The binder covers a patch of strands and an adjoining loop on large ribosomal subunit protein bL21 from Chlorobiales. The patch mixes leucines and a phenylalanine with polar and charged side chains.

Target sequence: MRALVEISDKQFFVTEGEKLFVPTQKAEAGDTLTFEKVLLQSDGAAASLSPSCKVTAKLLRHIKGDKVTVFKKKRRKRYRVTRGHRQGFSEIEILSVA

Starting binder, a 77-residue helical minibinder: QRMLFRLLKRMALRLIRLAIRLAKRKGKSEESIRTLRRKYRYVRGMTDEGPSDAEVAELAQEAFDYFEMISLLIASQ

Backbone model:
């Protein structure tokens, strides 16, 4: 069972049993999360445009992503100030799409 | 439904582009890559003016199929 779910204003393709990284969620490791903003659902043969399912996931851990260093082709020094920024993520495991 | 179509088109285009990159990296045949490029051009040319529910559903299923193809390509590493 697969779905397109919206998490924190981003859209993710998910499959039951899949692990993925999403924007940091306000939950602790081990907590169960339910995502209700399901845009599409697919059973492998046809996609439903009006799904009634919810996506249940287990939060596994929070991680910090690699530093995002934007390589500017510009050789002006004003672009040197963007440092130390790290995007946080939560790793989740999809328990069910139902 | 026009917004959902636009989202699906954008996601499908990104997924096909990624599939092409992975296929090249995995050394897939030139014909396989050419087929993916044709599919990319087809999706890019789809208009978002008045899409039917059937057209949106077809694009949605294609997006799921491309996502699965990418997953298989990654797993074959």

From the binder's first helix, Leu4 and Leu8 rest on target Leu40, Leu7 meets target Gln11, and Met11 and Leu15 touch target Phe13. Its third helix reaches both Phe13 and Leu40, along with target Arg2, Ser42 and the loop. All structures and binding changes here are computed predictions, unconfirmed by measurement. Each trial mutates the best design so far and is compared with it.

In what direction, if any, would L4I with L8P move binding?

Result: Downward, by prediction. Both first-helix leucines lie against target Leu40, and the variant has no reliable pose. Proline disrupts helices and isoleucine reshapes the contact, so either could contribute. Both are dropped.

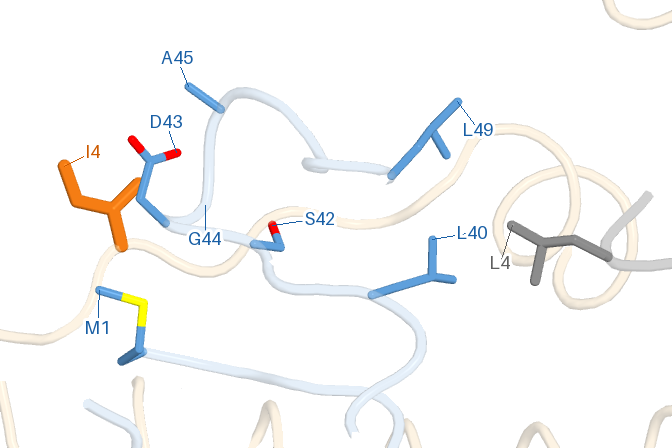
L4I laid onto the earlier pose near target Leu40 and Leu49, with the old side chain gray, the new one orange and target residues blue. In every panel, a dashed line is a polar contact in that particular model; a bond that most other predictions lack is treated as absent in the text.

Do Q61E and F67Y weaken or strengthen binding?

Result: They strengthen predicted binding, and both are kept. In the third helix, Glu61 preserves glutamine's hydrogen bonds to target Ser42 and the Ala47 backbone, and its negative charge adds a salt bridge to target Arg2. Tyr67 still touches target Phe13, while its hydroxyl bonds to target Glu18. These gains plausibly outweigh the loss of binder Phe64's backbone hydrogen bond to Arg2, though we cannot divide the credit.

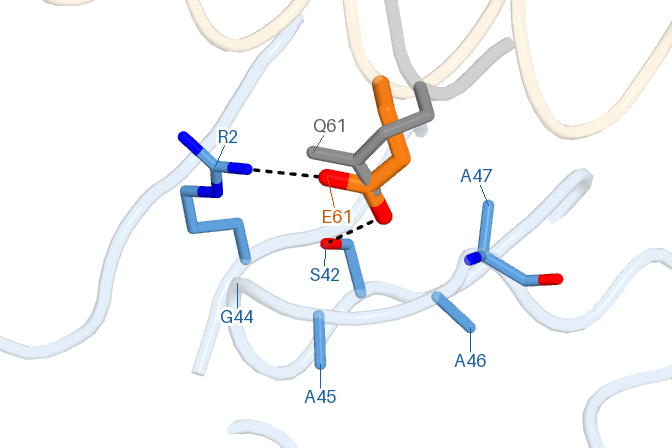
Q61E with target Arg2, Ser42 and Ala47.

Suppose we could order the A60G variant: would it bind better or worse?

Result: Much worse, the prediction says. Ala60, in the third helix, sets its methyl group against target Leu40, and with glycine no dependable pose emerges. Removing the methyl probably both leaves a gap and loosens the helix. Alanine stays.

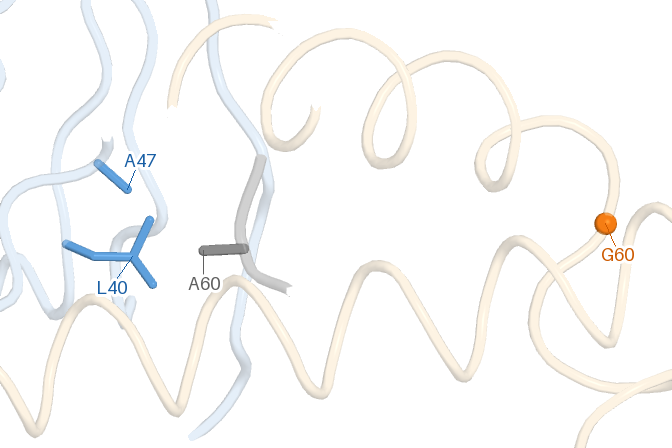
A60G laid onto the earlier pose beside target Leu40 and Ala47.

Which way, if at all, would F64L with S71R move binding?

Result: Upward in the model, so both third-helix mutations carry forward. Phe64 touches target Arg2, Ala3, Phe13, Leu40 and Ser42, whereas the smaller leucine keeps just Arg2 and Phe13. Ser71 has no steady partner, but the long, positive arginine reaches target Glu18. Binder Glu61 and Tyr67 gain hydrogen bonds to the backbones of target Ala46 and Phe13 respectively, while binder Glu68 loses its salt bridge to Arg2. The helix may be settling into a better fit, with neither mutation individually shown to be responsible.

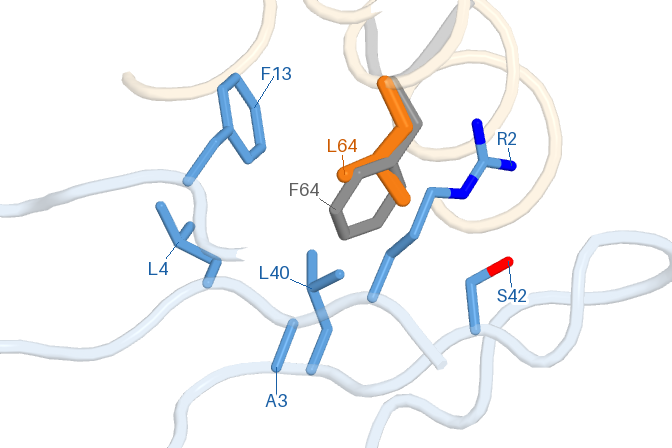
F64L among target Arg2, Phe13 and Leu40.

Does the pair Q1R and L7E strengthen binding or weaken it?

Result: It weakens predicted binding sharply, and is discarded. Gln1, at the binder's tip, only grazes target Leu49, while Leu7 lies against target Gln11. The variant cannot be placed with confidence, and this trial alone cannot say which new charge matters.

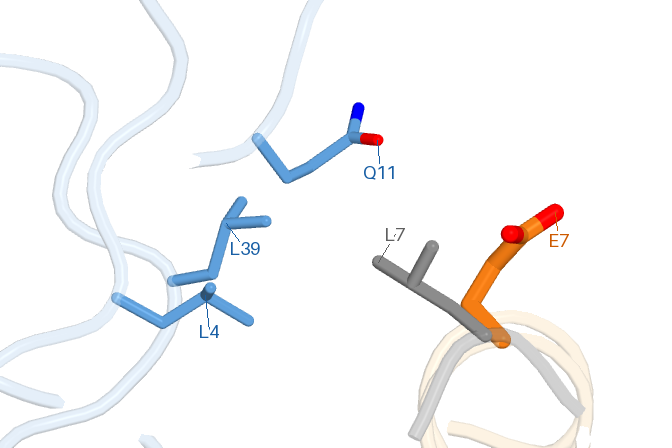
L7E near target Leu4, Gln11 and Leu39.

Would L7E alone give a better or a worse binder?

Result: Far worse; computed binding drops, again without a trustworthy pose. This mutation is therefore enough by itself. Target Gln11 is polar, but leucine's branched hydrocarbon apparently fits against it in a way glutamate cannot. Leu7 stays.

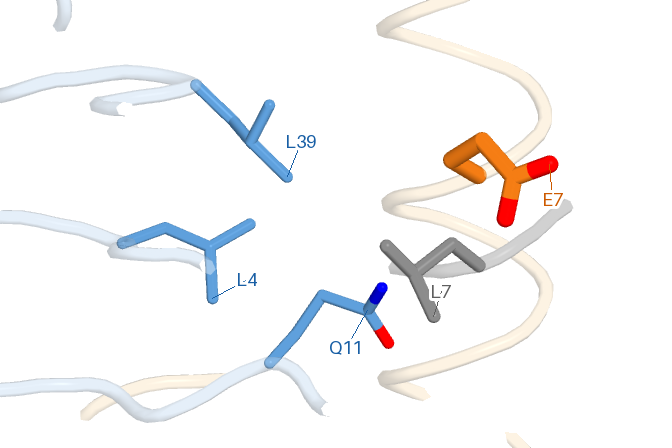
L7E on its own, with target Leu4, Gln11 and Leu39.

Where, if anywhere, would K26A with T35R take binding?

Result: Nowhere much; the prediction stays put. Position 26 in the first helix and position 35 in the second make no steady target contact before or after, which may be why moving a positive charge between them matters little. Neither is adopted.

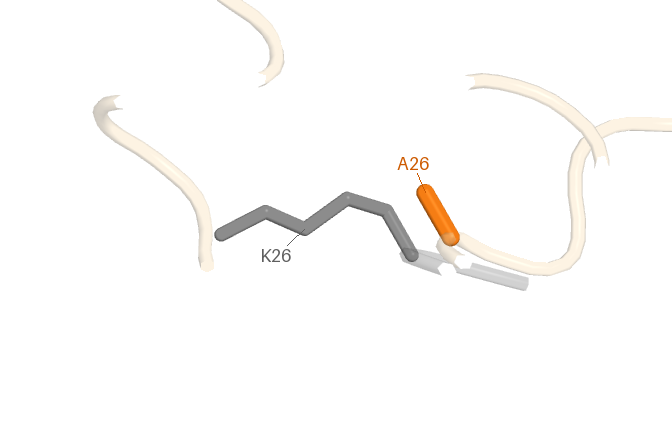
K26A, with no target residue close enough to draw.

Does E30Q weaken or strengthen binding?

Result: Neither; modelled binding is about level. This second-helix site stays clear of the target whether charged or neutral. Binder Glu61 loses its hydrogen bond to the target Ala46 backbone at no evident cost. We keep Glu30.

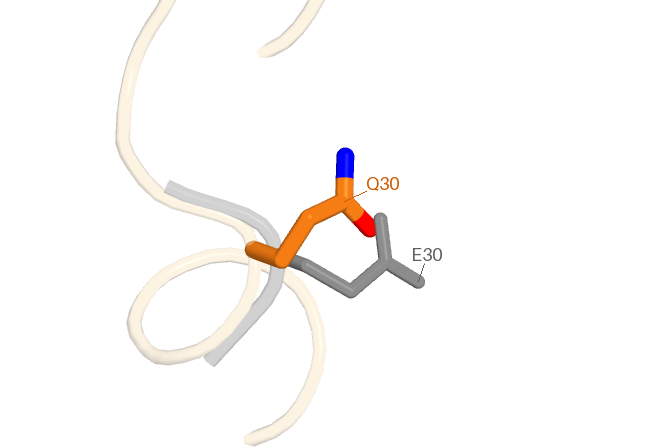
E30Q, with no target residue in drawing range.

If we ordered the variant with L7R and R71S, should we expect better or worse binding?

Result: Much worse, by prediction, and we leave it behind. Leu7 meets target Gln11 and Arg71 meets target Glu18; with both replaced, the pose becomes uncertain. Earlier designs dock with serine at 71, so suspicion falls on position 7, although Arg71 may matter too.

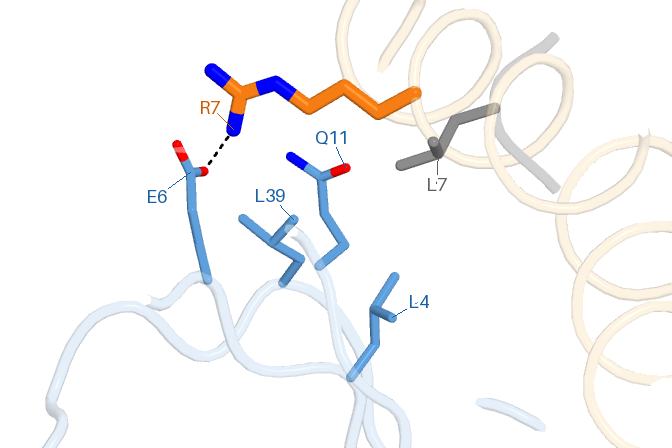
L7R near target Glu6, Gln11 and Leu39.

In what direction would L7M with R71Y shift binding?

Result: Steeply downward in the calculation, so both are dropped. The same contacts with target Gln11 and Glu18 are at stake, and no convincing pose appears. Methionine is hydrophobic, hinting that position 7 needs leucine's shape as well as its oiliness. But tyrosine also removes the positive charge facing Glu18, so that inference is tentative.

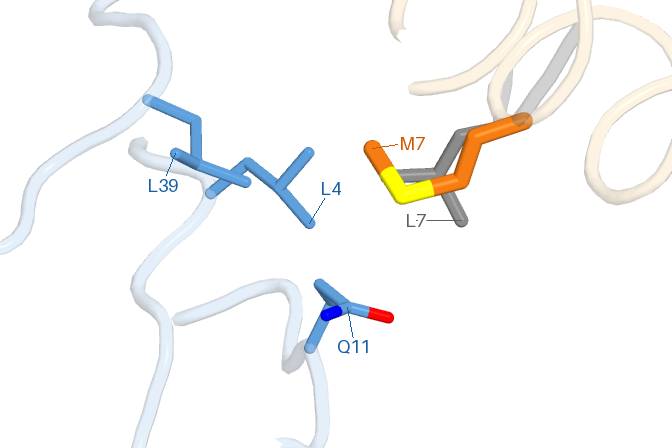
L7M beside target Leu4, Gln11 and Leu39.

Does I70V make binding weaker or stronger?

Result: Stronger, as predicted, and Val70 is kept. The mutation shortens a third-helix side chain by one carbon, and neither version steadily touches the target. Binder Glu61 even loses its bond to the target Ala46 backbone. The contacts do not explain the gain.

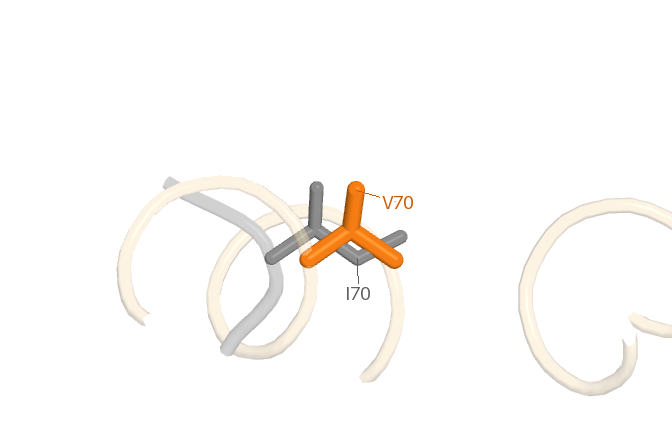
I70V, with no target residue near enough to show.

Would a binder carrying Q1S and T47S do better or worse?

Result: Better; expected binding improves, and both serines carry forward. Each shrinks a polar side chain in a binder loop, with no lasting target contact before or after. The interface offers no explanation, and either might account for the gain.

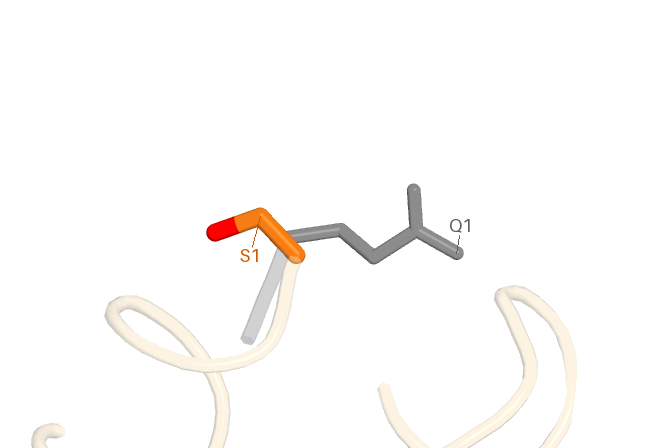
Q1S, with no target residue close enough to appear.

How, if at all, would T35R with A60G move binding?

Result: Far downward, in the model, and neither is kept. Thr35 is off the interface, Ala60 touches target Leu40, and the variant finds no secure pose. Since A60G is damaging alone and T35R appeared in a neutral pair, glycine is the likely cause.

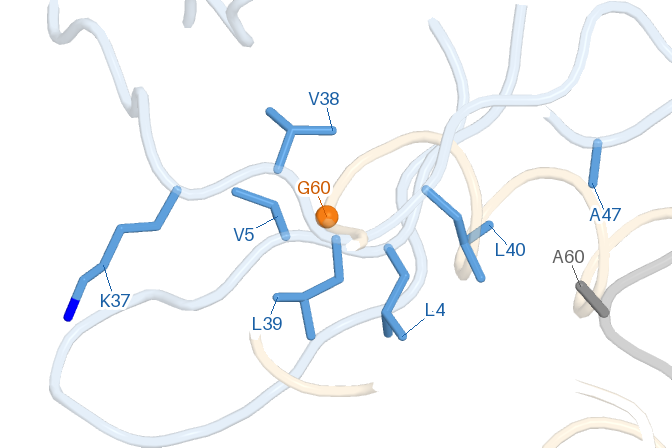
A60G laid onto the earlier pose near target Leu39, Leu40 and Ala47.

Do L18R and K39S strengthen or weaken binding?

Result: They greatly weaken predicted binding, and are set aside. Neither Leu18 in the first helix nor Lys39 in the second has a steady target contact, yet the pose shifts. Arg18 stays clear, while Ser39 brushes target Leu4 and Gln11. Binder Tyr67 and Arg71 stop nestling against target Glu18, and Arg71 loses a salt bridge with it. Perhaps the mutations disturb how the helices sit together.

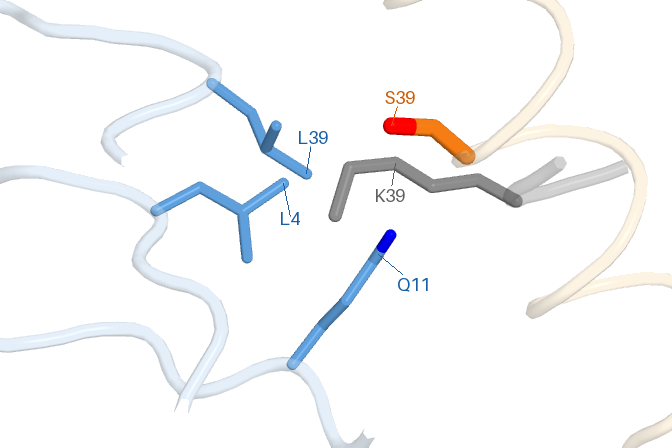
K39S near target Leu4, Gln11 and Leu39, with the old binder laid onto the new pose.

Offered a variant with A60G and E68S, would we get better or worse binding?

Result: Far worse, computationally, so we pass. Third-helix Glu68 no longer has a steady target partner, but Ala60 still meets target Leu40. The pose is again unreliable, and the missing methyl could account for that without any help from E68S.

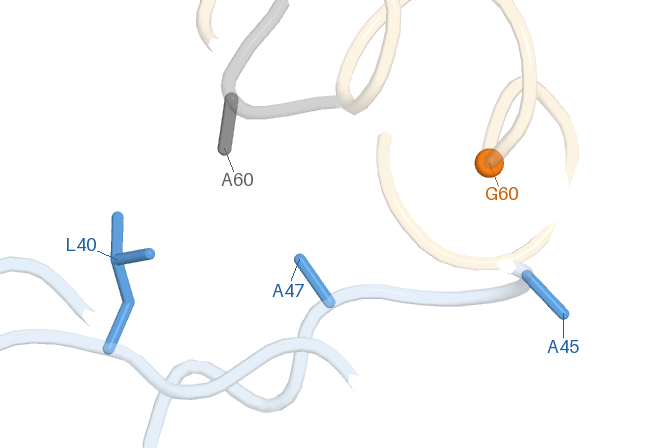
A60G laid onto the earlier pose with target Leu40, Ala45 and Ala47.

In which direction, if any, would A23M with K39S send binding?

Result: Well downward, by prediction, and both are dropped. Position 23 in the first helix and position 39 make no steady target contact in either form, yet binder Arg71 loses its packing against target Glu18. K39S is common to this pair and the one with L18R, which suggests an indirect role for Lys39, but it is never tested alone.

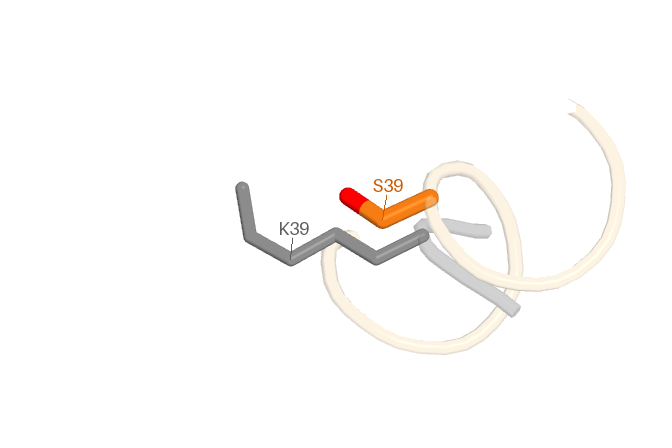
K39S, with no target residue close enough to draw.

The best design overall carries Q1S, T47S, Q61E, F64L, F67Y, I70V and S71R. It has a confidently modelled interface and is predicted to bind far better than the start.

Final binder: SRMLFRLLKRMALRLIRLAIRLAKRKGKSEESIRTLRRKYRYVRGMSDEGPSDAEVAELAEEALDYYEMVRLLIASQ

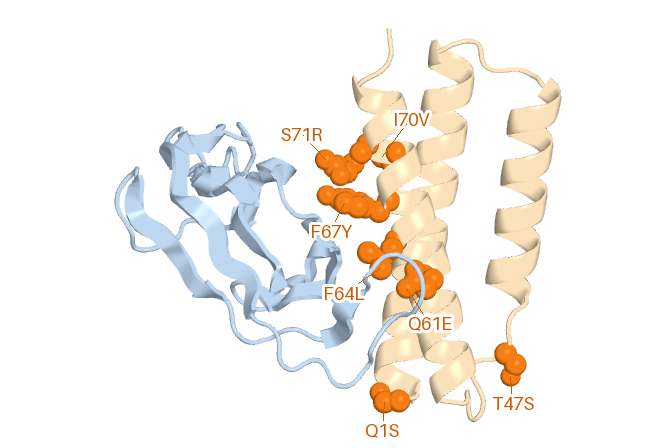
The whole final complex, with the target pale blue, the binder pale orange and side chains that differ from the start as orange spheres.

So what does this target want? The predictions favor a hydrophobic center: binder Leu4, Leu8 and Ala60 against target Leu40, and binder Leu8, Met11, Leu15, Ala63 and Leu64 around target Phe13. They favor leucine at binder position 7 against target Gln11, and the best design also sets Asp53 and Val56 beside target Leu49.

Around that center, they favor complementary polar groups, though these arrive in paired mutations or are never varied. Acidic binder Glu61 and Asp65 pair with target Arg2, and Glu61 also bonds to Ser42 and the loop backbone. Binder Tyr67 offers a ring to target Phe13 and a hydroxyl to Glu18, where Arg71 supplies a positive charge.

The clearest things to avoid are glycine at binder position 60 and glutamate at 7. With less certainty, the predictions also disfavor other replacements for Leu7, proline at 8 and serine at 39.